The surface of the protein-export protein SecB from Xanthomonas axonopodis pv. citri considered here comprised a strand of alternating polar residues and leucines, a partly hydrophobic loop, and a helix near the C-terminus. A nanobody was varied by a script, and each mutant was compared with the reference, meaning the best design up to that point. All structures and outcomes were computed, and none was checked by experiment.

Target sequence: MSDEILNGAAAPADAAAGPAFTIEKIYVKDVSFESPNAPAVFNDANQPELQLNLNQKVQRLNDNAFEVVLAVTLTCTAGGKTAYVAEVQQAGVFGLVGLDPQAIDVLLGTQCPNILFPYVRTLVSDLIQAGGFPPFYLQPINFEALYAETLRQRQNEGTSLADSEPAGNA

Starting nanobody sequence: ELQLVESGGGLVQAGGSLTVSCAASGDIKRIILMGWSRQAPGKERELVAEIYKDGTIVYADTVKGRFTISRDNAKNTLYLQMNSLKPEDTAMYYCAAISRYDDEFNLHWGQGTQVTVSG

The predicted pose of the binder on its target:
């Protein structure tokens, strides 16, 4: 009598005792688009000028979780008049367990925005195209370099992303 | 608030050299990096070079060894010296700056200066 050979892969052993970085949720907190000078703006031959505001906010939700929001506002002007304004607030909840405060700060300032940025890039381009304008894709942002500059400025402030208070601090 | 004004673009023959400059004014003390981007016809805007507040410099691979970024802090002016120019360097060149206030980054571009390389 021969037994059937079971070729199912065993699940990996759970290593939950070690440090962990997890993506718990990714979501849009806010999105808006306006084109206050449409339809006349579609006939404007002036060179478009772009401005981007990028804001990163971090809020500790509890001992093991942080909300990171990457907020972007792209403003396009032509001939001194607004062609469009597109705003995206892209958020994620990240689990950070068993990591020291310096490692948490690095991940919040580099990995988290790197994870969120492609969502922002796509949504901004989609908004612009929906507005009837040629697509524009945000260039890659070197969040590691921005984080390094942030650390230099923190030498004057003593502030860390990892030290943000939990939400609902009563 | 922060204003960036490019100048120095023009027509140059292949193999030639050109310097573009960018005057920064307004809220310049918050700038954490400055740089140059370019956009060729029918292409996406791409990074060319960046210079950080501490003097660290980064170049795109396509311009490394040919282009030199520098900054005159007394004049608040950023320069891009472009040597050994090729027709594929033809683009609108944009000065860019990133400033930081608390947890906000402001990315600002100027209106650009056209560089055209013939040959």
């Amino acid at each position: 009598m021969s037994d059937e050979i079971l070729n199912g892969a065993a699940a990996p052993a759970d290593a939950a005792a070690g440090p962990a970085f997890t993506i718990e949720k990714i979501y849009v907190k806010d999105v808006s688009f306006e084109s206050p000078n449409a339809p006349a703006v579609f006939n404007d031959a002036n060179q478009p000028e772009l401005q981007l505001n990028l804001n990163q906010k971090v809020q500790r939700l509890n001992d093991n979780a942080f909300e990171v929001v990457l907020a972007v506002t792209l403003t396009c002007t032509a001939g001194g008049k607004t062609a469009y304004v597109a705003e995206v607030q892209q958020a994620g909840v990240f689990g950070l367990v068993g990591l020291d405060p310096q490692a948490i700060d690095v991940l919040l300032g580099t990995q988290c925005p790197n994870i969120l940025f492609p969502y922002v890039r796509t949504l901004v381009s989609d908004l612009i195209q929906a507005g009837g304008f040629p697509p524009f894709y945000l260039q890659p942002i070197n969040f590691e370099a921005l984080y390094a500059e942030t650390l230099r400025q923190r030498q004057n402030e003593g502030t860390s992303l990892a030290d943000s208070e939990p939400a609902g601090n009563a | 608030e922060l204003q960036l004004v490019e100048s120095g673009g023009g027509l140059v023959q292949a193999g030639g050299s050109l310097t573009v400059s960018c005057a920064a004014s307004g809220d310049i003390k918050r700038i954490i990096l400055m740089g140059w981007s370019r956009q060729a016809p029918g292409k996406e805007r791409e990074l060319v070079a960046e210079i950080y507040k501490d003097g660290t410099i980064v170049y795109a691979d396509t311009v490394k060894g040919r282009f030199t970024i520098s900054r005159d802090n007394a004049k608040n002016t950023l320069y891009l010296q472009m040597n050994s120019l090729k027709p594929e360097d033809t683009a609108m060149y944009y000065c860019a700056a990133i400033s930081r206030y608390d947890d906000e980054f402001n990315l600002h571009w100027g209106q650009g200066t056209q560089v055209t390389v013939s040959g």

Residues were numbered sequentially along each chain, without an antibody numbering scheme.

## Mutant 1: I32R, F105V, L107Y

The binder received I32R in CDR1, with F105V and L107Y in CDR3. The starting design, which served as the first reference, could not be placed reliably on SecB, so none of its residues had known partners. Predicted binding stayed equally poor. The mutant's placement was also uncertain, and the replacements were dropped.

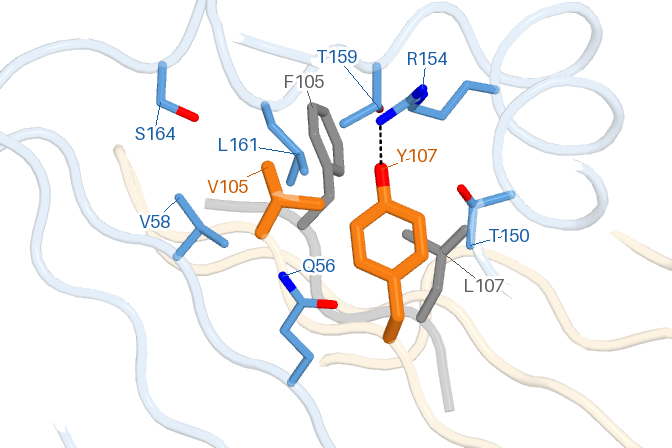
Binder replacements F105V and L107Y near target Gln56, Val58 and Thr150, with the old binder laid onto the new pose, old side chains in gray, new ones in orange and target residues in blue. Throughout, dashed lines are the polar contacts of just the one model drawn; only those that persist from model to model count as bonds in the text.

## Mutant 2: D103G, E104T, F105Y

D103G and E104T removed neighbouring negative charges from the binder's CDR3, while F105Y added a hydroxyl to the next side chain. This mutant did no better in silico than the reference. It had no dependable pose and was set aside.

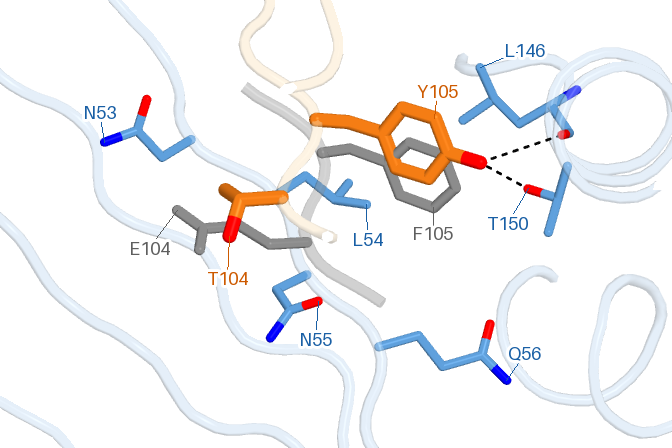
Binder replacements F105Y and E104T beside target Asn53, Leu54, Asn55 and Leu146.

## Mutant 3: I98S, D103N, F105V

Within CDR3, I98S and F105V reduced hydrophobic bulk, and D103N turned an acid into an amide. Predicted binding remained as weak as before. No contacts could be assigned, and the starting design stayed the reference.

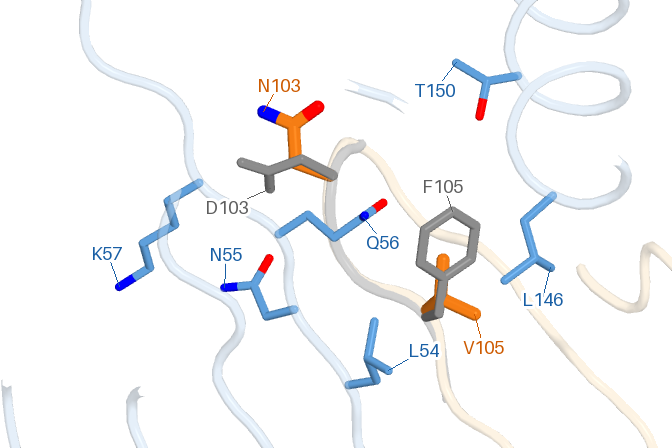
Binder replacements F105V and D103N with target Leu54, Asn55, Gln56 and Lys57.

## Mutant 4: R30T, I32Y, D54Q

R30T and I32Y in CDR1 were combined with D54Q in CDR2, removing charges of both signs and adding an aromatic ring. The computed result was just as poor as the reference's. The binder's position remained unresolved, and nothing was carried forward.

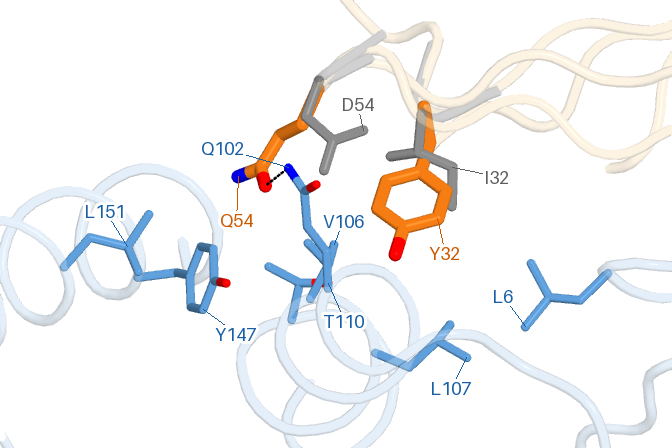
Binder replacements I32Y and D54Q near target Gln102, Val106 and Tyr147, with the old binder laid onto the new pose.

## Mutant 5: R100H, L107G

R100H exchanged a long cationic side chain in CDR3 for an imidazole, and L107G removed a side chain altogether. In silico, the pair tied with the reference. The model again offered no trustworthy interface, and both were discarded.

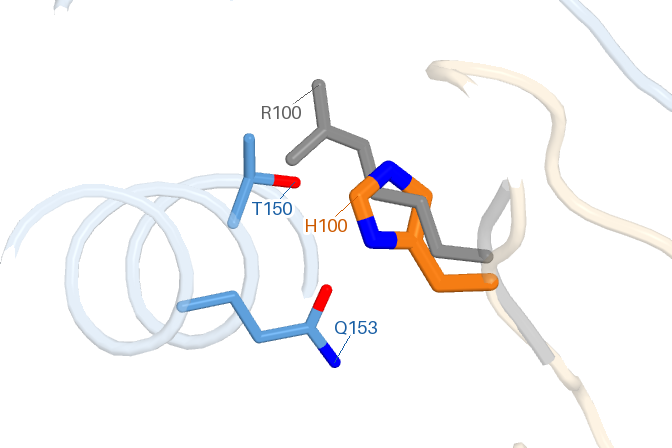
Binder replacement R100H alongside target Thr150 and Gln153.

## Mutant 6: I32K, L33S, H108N

I32K and L33S made a hydrophobic stretch of CDR1 polar, and H108N altered the end of CDR3. These replacements left predicted binding at the same low level. The mutant found no definite place on SecB and was not kept.

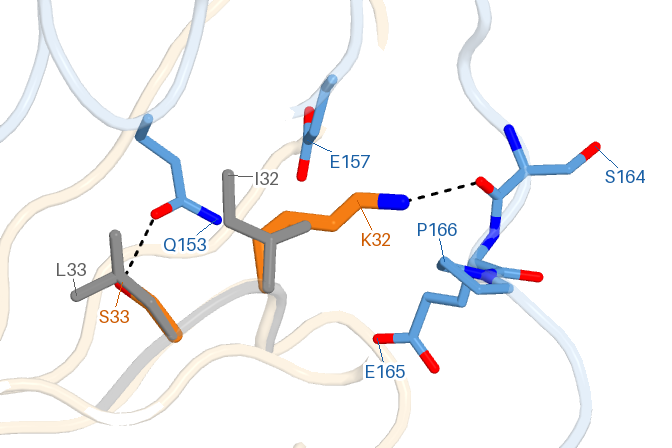
Binder replacements I32K and L33S near target Gln153, Glu157 and Pro166, with the old binder laid onto the new pose.

## Mutant 7: D54Y, E104Q, F105H

D54Y in CDR2 and E104Q in CDR3 each removed an acid, while F105H introduced a more polar ring. The mutant neither outperformed nor underperformed the reference in silico. Its pose was too uncertain to interpret, so the reference stood.

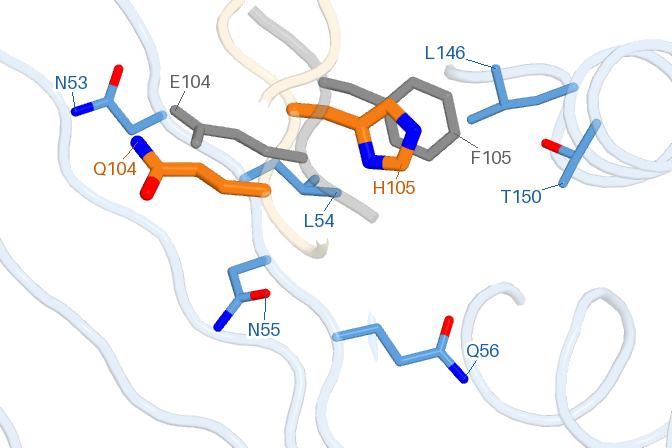
Binder replacements F105H and E104Q with target Asn53, Asn55, Leu146 and Thr150.

## Mutant 8: I32V, D103N, E104T

I32V shortened a CDR1 side chain, and D103N and E104T neutralized adjacent acids in CDR3. Predicted binding was no stronger, and the set was dropped. As with mutant 2, removing these charges did not suffice to settle the binder on the target.

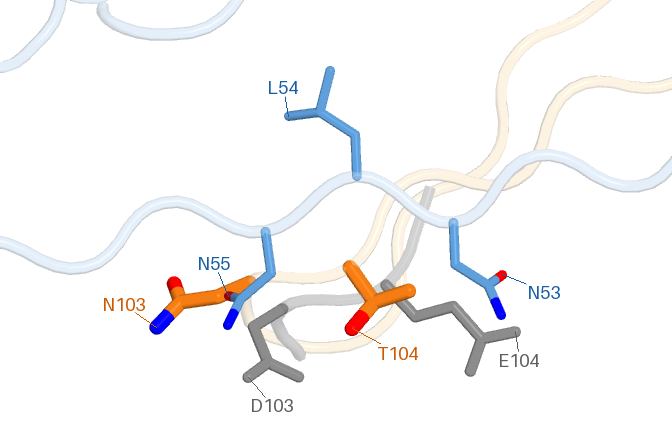
Binder replacements E104T and D103N beside target Asn53, Leu54 and Asn55, with the old binder laid onto the new pose.

## Mutant 9: I32L, R100Q, L107V

I32L in CDR1 and L107V in CDR3 reshaped aliphatic side chains, while R100Q took a positive charge from CDR3. Mutant and reference fared equally poorly in silico. No credible contacts emerged, and the starting sequence was retained.

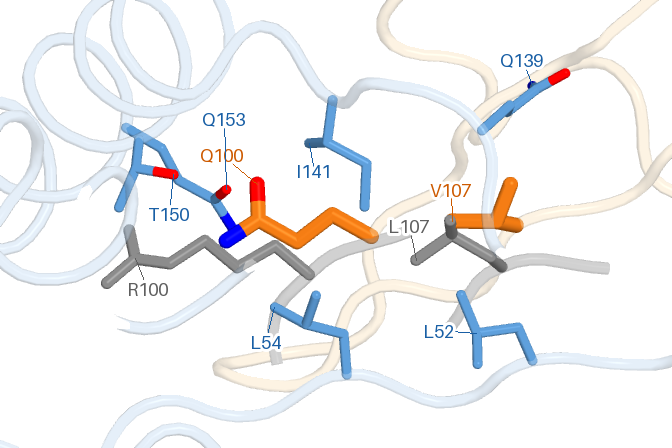
Binder replacements L107V and R100Q with target Leu52, Leu54, Thr150 and Gln153.

## Mutant 10: K53R, N106Q

K53R kept a positive charge in CDR2, and N106Q lengthened a CDR3 amide by one methylene. Neither original residue had an assignable partner. Predicted binding was far stronger, and this mutant became the reference.

The binder now had a defined pose. Its Arg53 formed a salt bridge with Glu149 on the target helix, although it also lay near the like-charged target Arg152. Binder Gln106 rested against Asn53 on the target strand. The longer side chains may have helped the nanobody reach helix and strand together, but neither replacement was tested alone.

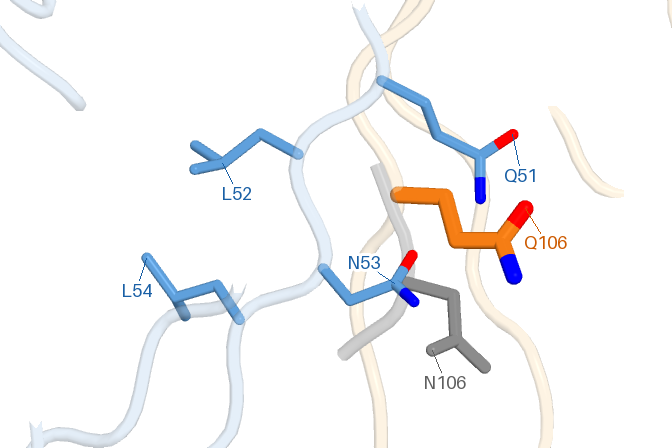
Binder replacement N106Q beside target Gln51, Leu52, Asn53 and Leu54.

## Mutant 11: I32V, L33M, D103N

I32V and L33M changed CDR1, and D103N changed CDR3. In the reference, binder Ile32 lay against target Glu149, binder Leu33 had no consistent partner, and binder Asp103 grazed target Leu54 and Asn55. The mutant outperformed the reference in silico and took its place.

Binder Val32 still met target Glu149, binder Met33 made no lasting contact, and binder Asn103 brushed only target Asn55. Elsewhere, binder Phe105 lost its packing against target Leu54. These contacts did not explain the gain. I32V and D103N had also appeared in mutant 8, so any benefit from them probably depended on the surrounding sequence.

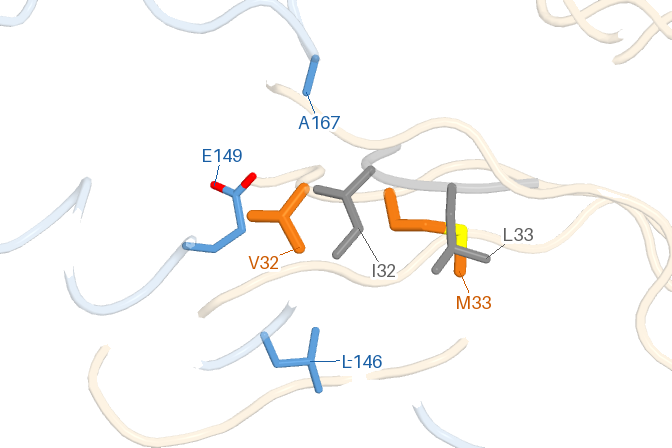
Binder replacements I32V and L33M with target Leu146, Glu149 and Ala167.

## Mutant 12: V58Y, I98W, E104V

V58Y in CDR2 accompanied I98W and E104V in CDR3. Binder Val58 had made no regular contact, binder Ile98 had leaned on target Leu146, and binder Glu104 had lain against target Asn53 and Asn55. Stronger predicted binding made this mutant the new reference.

Binder Trp98 spanned target Leu54, Ile141 and Leu146, a hydrophobic patch drawn from strand, loop and helix. Binder Val104 kept the glutamate's partners, and binder Tyr58 lightly touched target Asn142. In addition, binder Gln106 gained a hydrogen bond to target Asn53, and binder Arg53 came to rest against target Arg152. The large indole plausibly covered the patch better than isoleucine, and valine may have avoided the cost of partly burying a charge. Their individual contributions could not be separated.

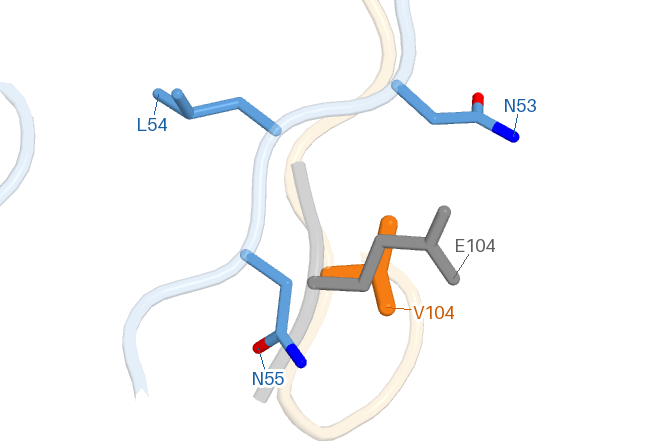
Binder replacement E104V next to target Asn53, Leu54 and Asn55.

## Mutant 13: K29S, R100F, V104T

K29S was made in CDR1, with R100F and V104T in CDR3. Binder Lys29 had contacted target Pro166, and binder Val104 had touched target Asn53 and Asn55. Binder Arg100 had lain along target Thr150 and Gln153, hydrogen bonding to the threonine. The mutant underperformed in silico and was rejected.

Binder Ser29 had no stable partner. Binder Phe100 kept the arginine's packing but could not supply its hydrogen bond, and binder Thr104 retained only target Asn55. Binder Glu44 also lost its salt bridge to target Arg121, and binder Trp98 its contact with target Leu146. New contacts joined binder Leu47, Tyr52 and Tyr94 to target Gln139, Asn142 and Gln47, respectively. The binder seemed to have shifted, with losses outweighing gains, though no single replacement could be blamed.

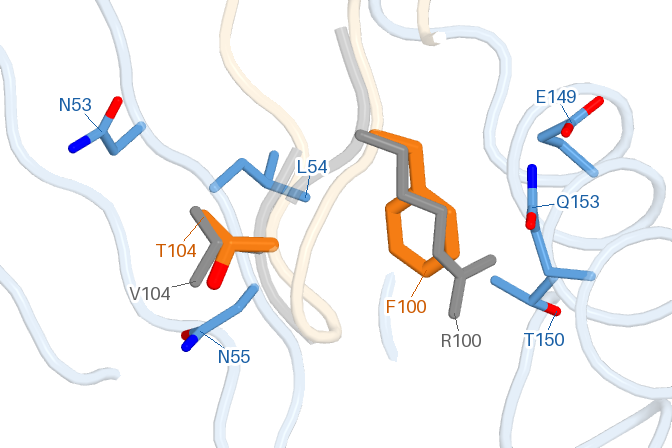
Binder replacements R100F and V104T with target Asn53, Asn55, Thr150 and Gln153.

## Mutant 14: V104T, F105Y

V104T and F105Y each brought a hydroxyl into CDR3. Binder Val104 had sat against target Asn53 and Asn55. Binder Phe105 had contacted target Leu146 and Glu149 while its backbone hydrogen bonded to that of target Leu54. Predicted binding was about the same, and the reference was kept.

Binder Tyr105 preserved those interactions and added hydrogen bonds to target Thr150 and to the backbone of target Leu146 and Thr150. Binder Thr104 only skimmed the target strand. Elsewhere the binder gained contacts with target Gln139 and Asn142, but lost others with target Glu49, Tyr137 and Arg152. These changes may have cancelled out. Both mutants carrying V104T had looser contact with target Asn53 at that position, suggesting that valine fitted more closely.

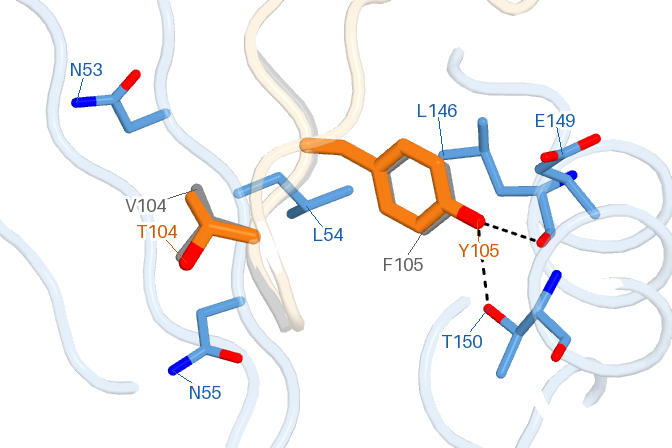
Binder replacements F105Y and V104T with target Asn53, Leu54, Leu146 and Thr150.

## The final design

Mutant 12 was the best design overall, carrying I32V, L33M, K53R, V58Y, I98W, D103N, E104V and N106Q. It far outperformed the start in silico, although its interface was predicted with only moderate confidence.

Final nanobody sequence: ELQLVESGGGLVQAGGSLTVSCAASGDIKRIVMMGWSRQAPGKERELVAEIYRDGTIYYADTVKGRFTISRDNAKNTLYLQMNSLKPEDTAMYYCAAWSRYDNVFQLHWGQGTQVTVSG

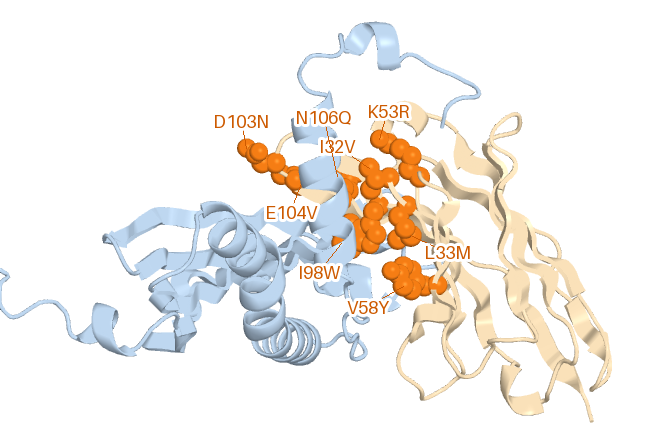
The whole final complex, with SecB in pale blue, the nanobody in pale orange and side chains that differ from the start as orange spheres.

## What the predictions favored

The predictions favored a CDR3 running along the target strand, with the backbones of binder Phe105 and Leu107 paired to target Leu54 and Leu52. Large hydrophobic side chains covered the nonpolar surface: binder Trp98 over target Leu54, Ile141 and Leu146, an aromatic ring at binder position 105 against the helix, and framework Trp109 over target Leu50 and Leu52. Binder Val104 and Gln106 met the strand's amides with a compact neutral side chain and a long hydrogen-bonding one.

Along the helix, the favored binder had arginines at positions 53 and 100 and a small aliphatic residue at 32. Binder Arg53 and Gln106 arrived together with the largest predicted gain, although the salt bridge to target Glu149 was absent from the final model. Binder Ser37, Glu44, Tyr52 and Gln111 added polar links to target Gln139, Arg121, Asn142 and Glu49, respectively.

The predictions argued against combining K29S, R100F and V104T, and gave no reward for adding hydroxyls at binder positions 104 and 105 together. Removing CDR3 acids accompanied gains only once a pose was established. Because every mutant carried several replacements, these preferences applied to combinations more firmly than to any single residue.